Mutating a minibinder against a thioesterase domain-containing protein

The target was a thioesterase domain-containing protein.

Target sequence: MSSAAQRQNYTFFHSLRVRWAEVDPQGIVFNGNYLTYLDVATTEYYRQLGMSYPADLLRGGGDLFAVKSTLEYRAPAHFDDWLDIGTRVARLGRSSLVFELGIWRDEQLLTVGELVYVYADANERQSQPLPDWLREKIRAFERQSPVESGTHAE

Starting binder sequence: VLRETFYHLTVPASEYDPDDPDDPPLVLAREIARLEKSGEARYEDGVLITADGERFDELEPVPFADASGRRHLQFLFIARERLDDDDDQ

In silico complex, binder last:
Amino acid sequence: MSSAAQRQNYTFFHSLRVRWAEVDPQGIVFNGNYLTYLDVATTEYYRQLGMSYPADLLRGGGDLFAVKSTLEYRAPAHFDDWLDIGTRVARLGRSSLVFELGIWRDEQLLTVGELVYVYADANERQSQPLPDWLREKIRAFERQSPVESGTHAE
Amino acid sequence: VLRETFYHLTVPASEYDPDDPDDPPLVLAREIARLEKSGEARYEDGVLITADGERFDELEPVPFADASGRRHLQFLFIARERLDDDDDQ
Repeated sequence: MSSAAQRQNYTFFHSLRVRWAEVDPQGIVFNGNYLTYLDVATTEYYRQLGMSYPADLLRGGGDLFAVKSTLEYRAPAHFDDWLDIGTRVARLGRSSLVFELGIWRDEQLLTVGELVYVYADANERQSQPLPDWLREKIRAFERQSPVESGTHAE
Repeated sequence: VLRETFYHLTVPASEYDPDDPDDPPLVLAREIARLEKSGEARYEDGVLITADGERFDELEPVPFADASGRRHLQFLFIARERLDDDDDQ
């Protein structure tokens, strides 16, 4: 069972109500709206770190760019559901940051997500190391430490 | 279980003209050329094929203004997989 499916792995949850505009005629959330839910949750995650998003990233000379997103839809969300979206940083590379997310209705897991971001200079499209302050904030925030990659013998 | 994977090409405002409706196809062609030159992917008839052989279908580009007001042009490519095919056949 993937780590993203384990509710206890998450320090942070953002909750929202499914609205009429987000569902099809059968009252089931359109799959395209899940990307928006994940984007909202990651933005709130940055706020919980005490980060001024995106200003603090831009001062470092870069920004986070999405590269790849994966969603696994295990059960549908419906109009008027109250969704809890667990969000955590599962992996930190030199320039990359990988979120894991889980979407619950009460105790039922509905969706698992993974978002891959790269910190890069917007003008030259060249990846840059994640800012040290960002790594430190994430390490301090997460109950389950992110897996970190590097060349240093640890 | 349905899995959807999105490959993202996000182009910031400094690299396209949001007021020119003909610019997005030109921008996409430039991005594809860059990916092919680097060996990261190739593009064939609306399909992006990554170096590891994964195939992603092109979706309509989405202009996007983030909460700070920064404008982006996002090209998305999608792969869909039904995991229920693992029913112990």

All structures and binding effects here were predicted, with none measured.

Leu2Ile and Glu31Arg in the binder were expected to leave affinity intact. Ile2 kept leucine's backbone hydrogen bond and packing with target Tyr73. Arg31 traded a salt bridge to target Arg125 for packing against it despite the like charge, suggesting that this bridge was dispensable. The starting design remained the running best.

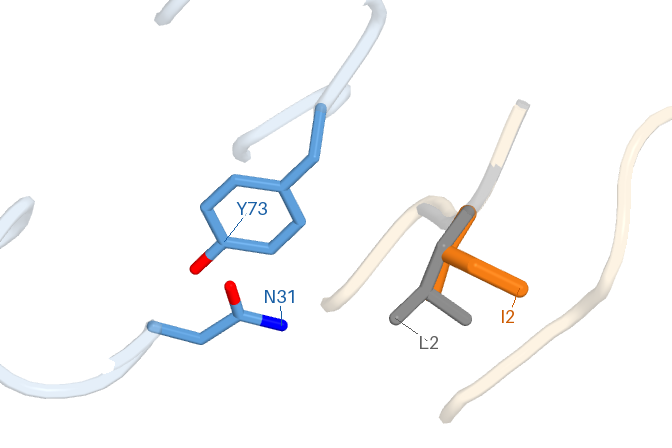
Leu2Ile near target Asn31 and Tyr73, with the old side chain gray, the new one orange and target residues blue. Throughout, dashed lines are the polar contacts of just the one model drawn; the text counts only contacts that most of the models share.

Predicted engagement of the target by the Glu4Gln/His8Asn mutant waned, and it was dropped. Gln4 preserved the contacts with target Leu71 and Tyr73. Asn8 still held target Val67 but lost histidine's packing against Ala66, Lys68 and Ser69 and its hydrogen bond to Ser69. The smaller side chain may have covered too little of that strand, though Gln4 could also have contributed.

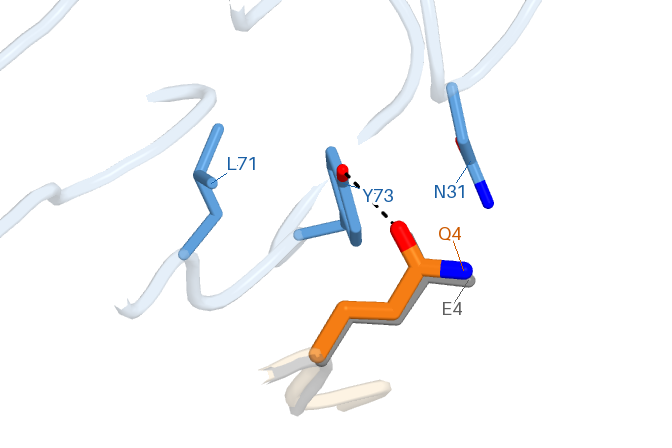
Glu4Gln beside target Asn31, Leu71 and Tyr73.

The binder bearing His8Tyr and Arg82Glu was predicted to outperform the running best, and both mutations were carried forward. Tyr8 kept all of histidine's contacts from target Ala66 to Ser69, while position 82 had no stable contact before or after. Binder Pro12, His72 and Leu83 gained packing against target Arg125, Phe65 and Glu72, respectively. The larger ring may have seated the binder better, but neither mutation was tested alone.

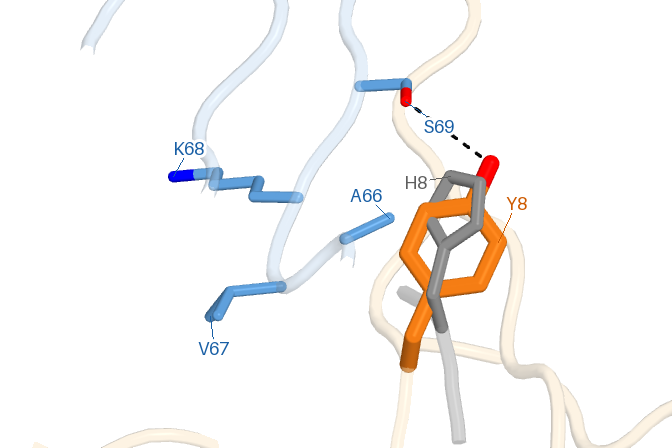
His8Tyr with target Ala66, Val67, Lys68 and Ser69.

Arg3Ala, Tyr7Phe and Leu83Ser were expected to lower affinity sharply and were discarded. The mutant could not be placed reliably, so its contacts were unknown. Binder Arg3 had packed against target Thr70 and formed a salt bridge with Glu72, which binder Leu83 also touched. Shortening both side chains plausibly removed that support.

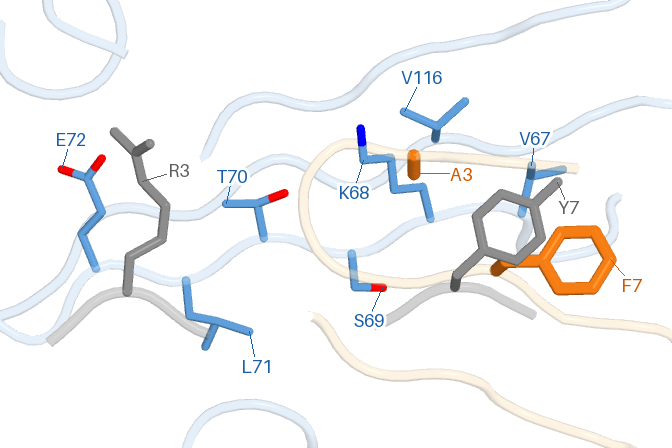
Arg3Ala and Tyr7Phe overlaid on the earlier pose, along target Val67 to Glu72.

Modelled engagement by the Tyr8Glu/Thr10Ile/Glu31Ala mutant weakened, so the running best stood. Glu8 lost the ring's contacts with target Lys68 and Ser69, and the salt bridges from binder Glu31 and Glu15 to target Arg125 disappeared. Ile10 gained packing with target Phe65 and a backbone hydrogen bond to Arg125, apparently too little to compensate.

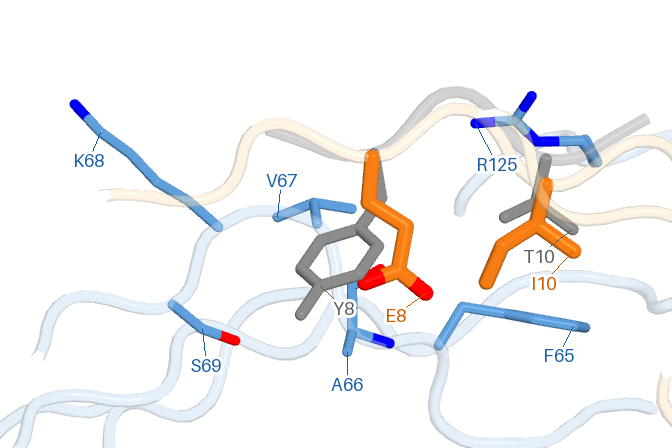
Tyr8Glu and Thr10Ile with target Phe65 to Ser69 and Arg125.

The binder bearing Tyr7Phe, Tyr8Arg and Asp88Asn was predicted to perform like the running best and was not kept. Arg8 retained the hydrogen bond to target Ser69, packed against Leu35 and reached Asp39 for a salt bridge, perhaps offsetting lost packing on Lys68 and Ser69. Position 7 only grazed target Val67 with either ring, and Asn88 made no lasting contact.

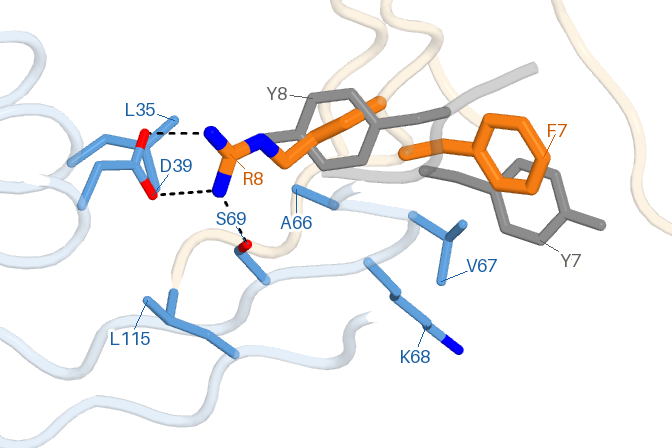
Tyr8Arg and Tyr7Phe near target Leu35, Asp39 and Ala66 to Ser69.

Leu2Pro, Phe6Tyr and Arg70Tyr were expected to leave affinity unchanged and were not adopted. Pro2 preserved both interactions with target Tyr73. Tyr6 stopped packing on target Ser69 but still lay against Leu35 and Leu71, suggesting that either aromatic ring suited this hydrophobic patch. Tyr70 found no steady partner, while binder Glu4 gained a hydrogen bond to target Asn31.

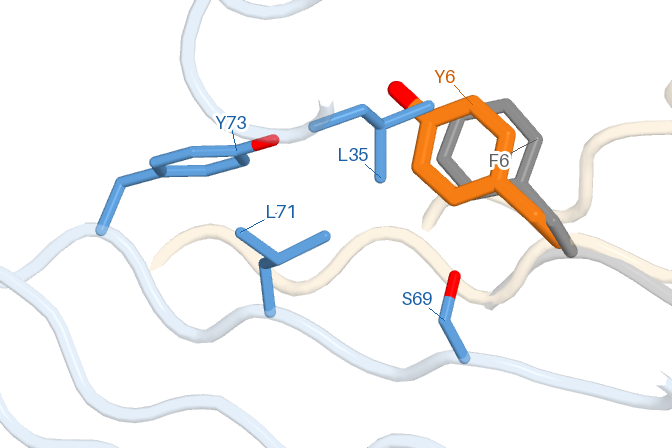
Phe6Tyr with target Leu35, Ser69, Leu71 and Tyr73.

Computed engagement by the Glu44Val/Val47Ile/Arg70Gln mutant persisted unchanged, leaving the running best in place. Binder positions 44 and 47 lay outside the interface. Gln70 formed a hydrogen bond to target Asn123, which arginine had only brushed. Such polar contacts compete with water and may add little.

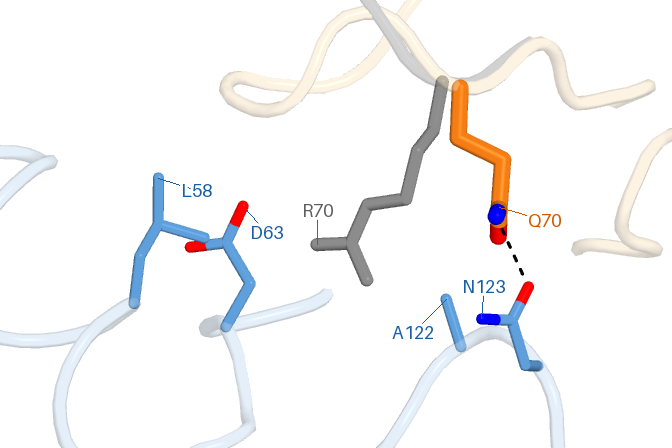
Arg70Gln near target Leu58, Asp63, Ala122 and Asn123.

The binder bearing Tyr7Phe, Ala67Ser and His72Arg outperformed the running best in the predictions and replaced it. Ser67, in a binder loop, kept alanine's packing on target Pro54 and added packing on Leu58 and a hydrogen bond to Asp63. Phe7 still only skimmed target Val67, and Arg72 loosened its contact with target Phe65. A small hydroxyl meeting a carboxylate offered the likeliest explanation, although no mutant isolated it.

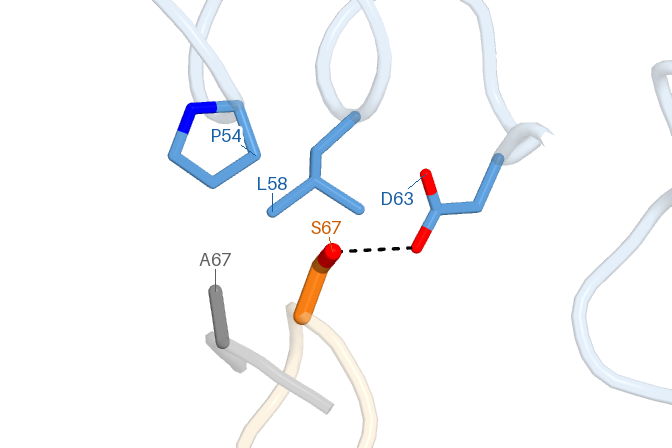
Ala67Ser with target Pro54, Leu58 and Asp63.

Thr10Arg and Arg70Met were expected to lower affinity and were rejected. Arg10 packed against target Phe65 as threonine had, and position 70 stayed at the fringe of the interface. A long, charged side chain may have fitted poorly beside that ring, but the contacts did not explain the decline.

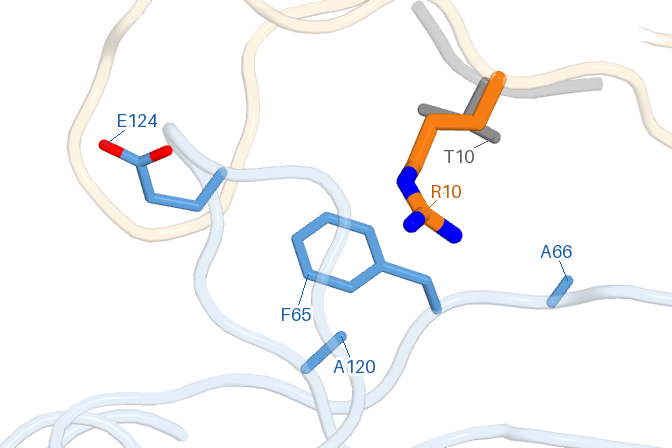
Thr10Arg near target Phe65, Ala66, Ala120 and Glu124.

Predicted engagement by the Val11Glu/Glu31Gln/Ser68Ile mutant fell steeply, and it was dropped. No trustworthy pose emerged, leaving the cause uncertain. Val11 had made no stable target contact, and Ser68 had only grazed target Leu58. Gln31 could not form a salt bridge with target Arg125, but Glu31Arg had been tolerated, so disturbed binder loops at 11 or 68 seemed more plausible.

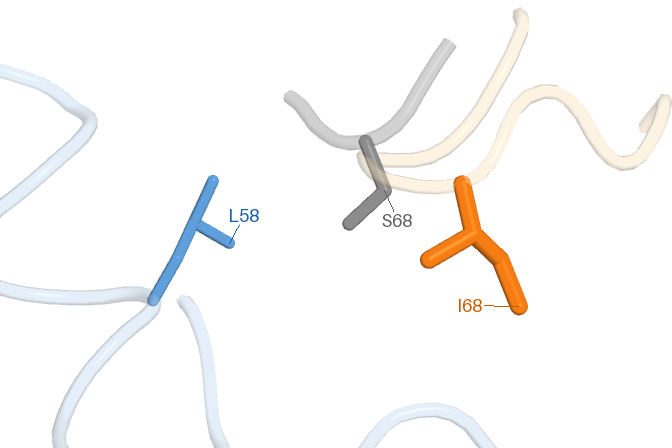
Ser68Ile overlaid on the earlier pose, beside target Leu58.

The binder bearing Val1Leu, Leu2Arg and Glu4Gln was predicted to underperform the running best and was set aside. Leu1 still lay against target Arg74, and Gln4 kept glutamate's contacts. Arg2 held the backbone hydrogen bond to target Tyr73 but stopped packing on it. Binder Phe6, Thr10 and Ser67 also lost packing with target Leu71, Phe65 and Leu58, respectively, suggesting a generally looser fit.

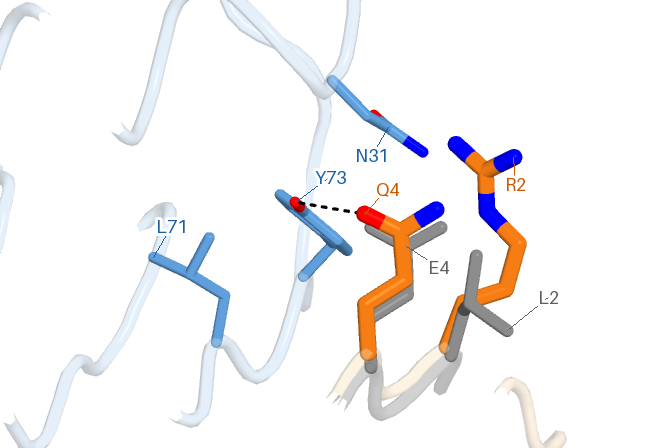
Glu4Gln and Leu2Arg with target Asn31, Leu71 and Tyr73.

Glu4Tyr, Phe6Leu and Tyr8Arg were expected to lower affinity greatly and were not kept. Their backbone hydrogen bonds survived, but Leu6 lost all of phenylalanine's packing on target Leu35, Ser69 and Leu71. Tyr4 hydrogen-bonded to target Asn31 instead of Tyr73. Arg8 packed only on target Ala66, without its earlier bridge to Asp39. Strand pairing apparently needed side-chain packing to support it.

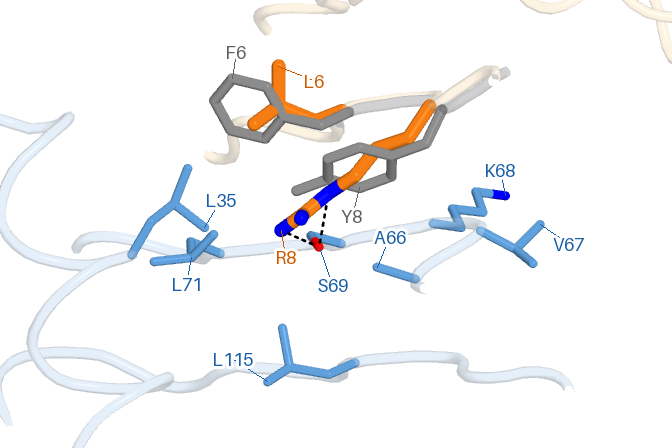
Tyr8Arg and Phe6Leu with target Leu35, Ala66 to Ser69 and Leu71.

Modelled engagement by the Glu4Gln/Glu15Trp/Arg72Tyr mutant waned, so the running best stayed. Trp15 replaced a salt bridge to target Arg125 with packing, while binder Pro12 and Arg34 stopped packing there. Tyr72 gained packing on target Phe65 and Ala122. Gln4 again kept its contacts, yet every mutant containing it fared worse, hinting that glutamate's charge mattered.

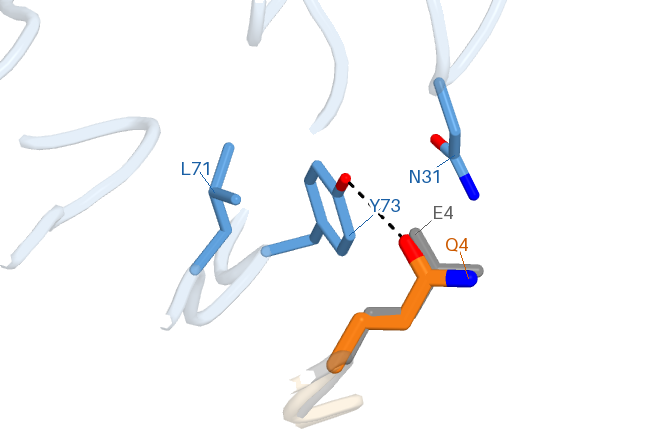
Glu4Gln near target Asn31, Leu71 and Tyr73.

The binder bearing Leu2Lys, Thr5Asp and Arg70Phe was predicted to fall far below the running best and was discarded. Its placement was too uncertain to read contacts. Leu2 had packed on target Tyr73 and Thr5 on target Lys68, whereas Arg70 had been peripheral. Aspartate forms strands much less readily than threonine, so it may have disrupted pairing despite the nearby positive charge.

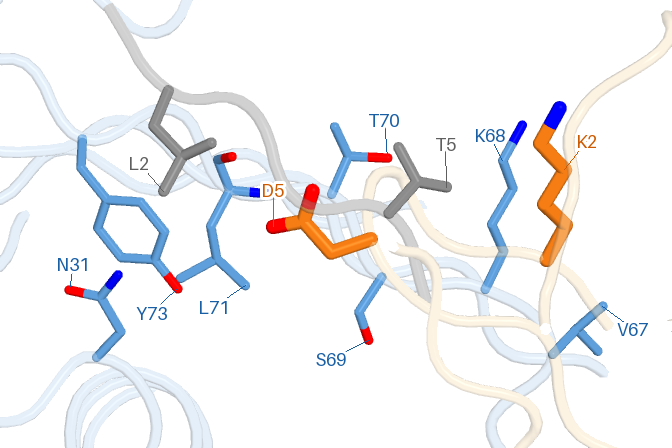
Thr5Asp and Leu2Lys overlaid on the earlier pose, near target Val67 to Leu71 and Tyr73.

Pro24Ile, Asp57Pro and Asp87Ala were expected to raise affinity, and all three were kept. None of these positions touched the target steadily before or after, so the contacts offered no explanation. Removing a helical proline at 24 or stiffening the loop at 57 might have steadied the binder's own fold.

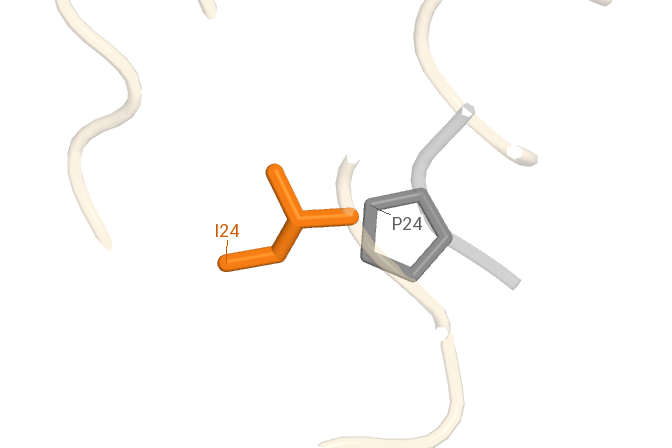
Pro24Ile, with no target residue close enough to draw.

That mutant was the overall best, predicted to be far better than the start. It carried Tyr7Phe, His8Tyr, Pro24Ile, Asp57Pro, Ala67Ser, His72Arg, Arg82Glu and Asp87Ala.

Final binder sequence: VLRETFFYLTVPASEYDPDDPDDIPLVLAREIARLEKSGEARYEDGVLITADGERFPELEPVPFADSSGRRRLQFLFIAREELDDDADQ

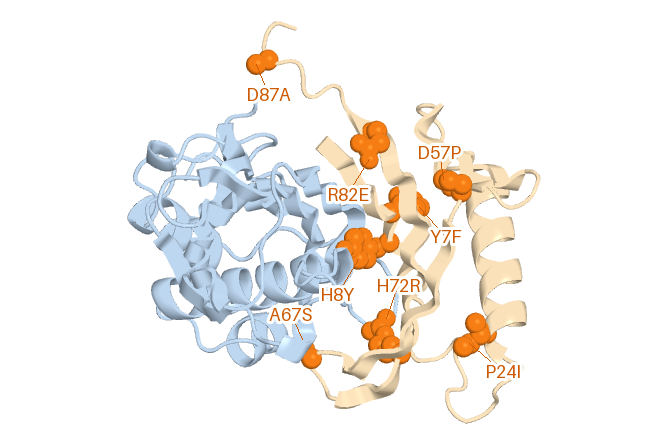
The final complex, with the target pale blue, the binder pale orange and side chains that differ from the start as orange spheres.

The predictions favored a binder strand paired through positions 2, 4, 6 and 8 with the backbone of target Tyr73, Leu71, Ser69 and Val67. The preferred side chains were a nonpolar one at 2, glutamate at 4, an aromatic ring at 6 and tyrosine at 8, where arginine held up only in the mutant in which it reached target Asp39. Between them, binder Arg3 met target Glu72 and binder Thr5 met target Lys68. Beyond the strand, the best designs placed a small hydrogen-bond donor at 67 near target Asp63 and acidic residues near target Arg125.

The predictions disfavored mutants with a positive charge at 2, alanine at 3, glutamine or tyrosine at 4, aspartate at 5, leucine at 6, asparagine or glutamate at 8, or arginine at 10, as well as the one with Glu11 and Ile68 in the binder's loops. Because mutations always came in groups, each single-position preference remained an inference.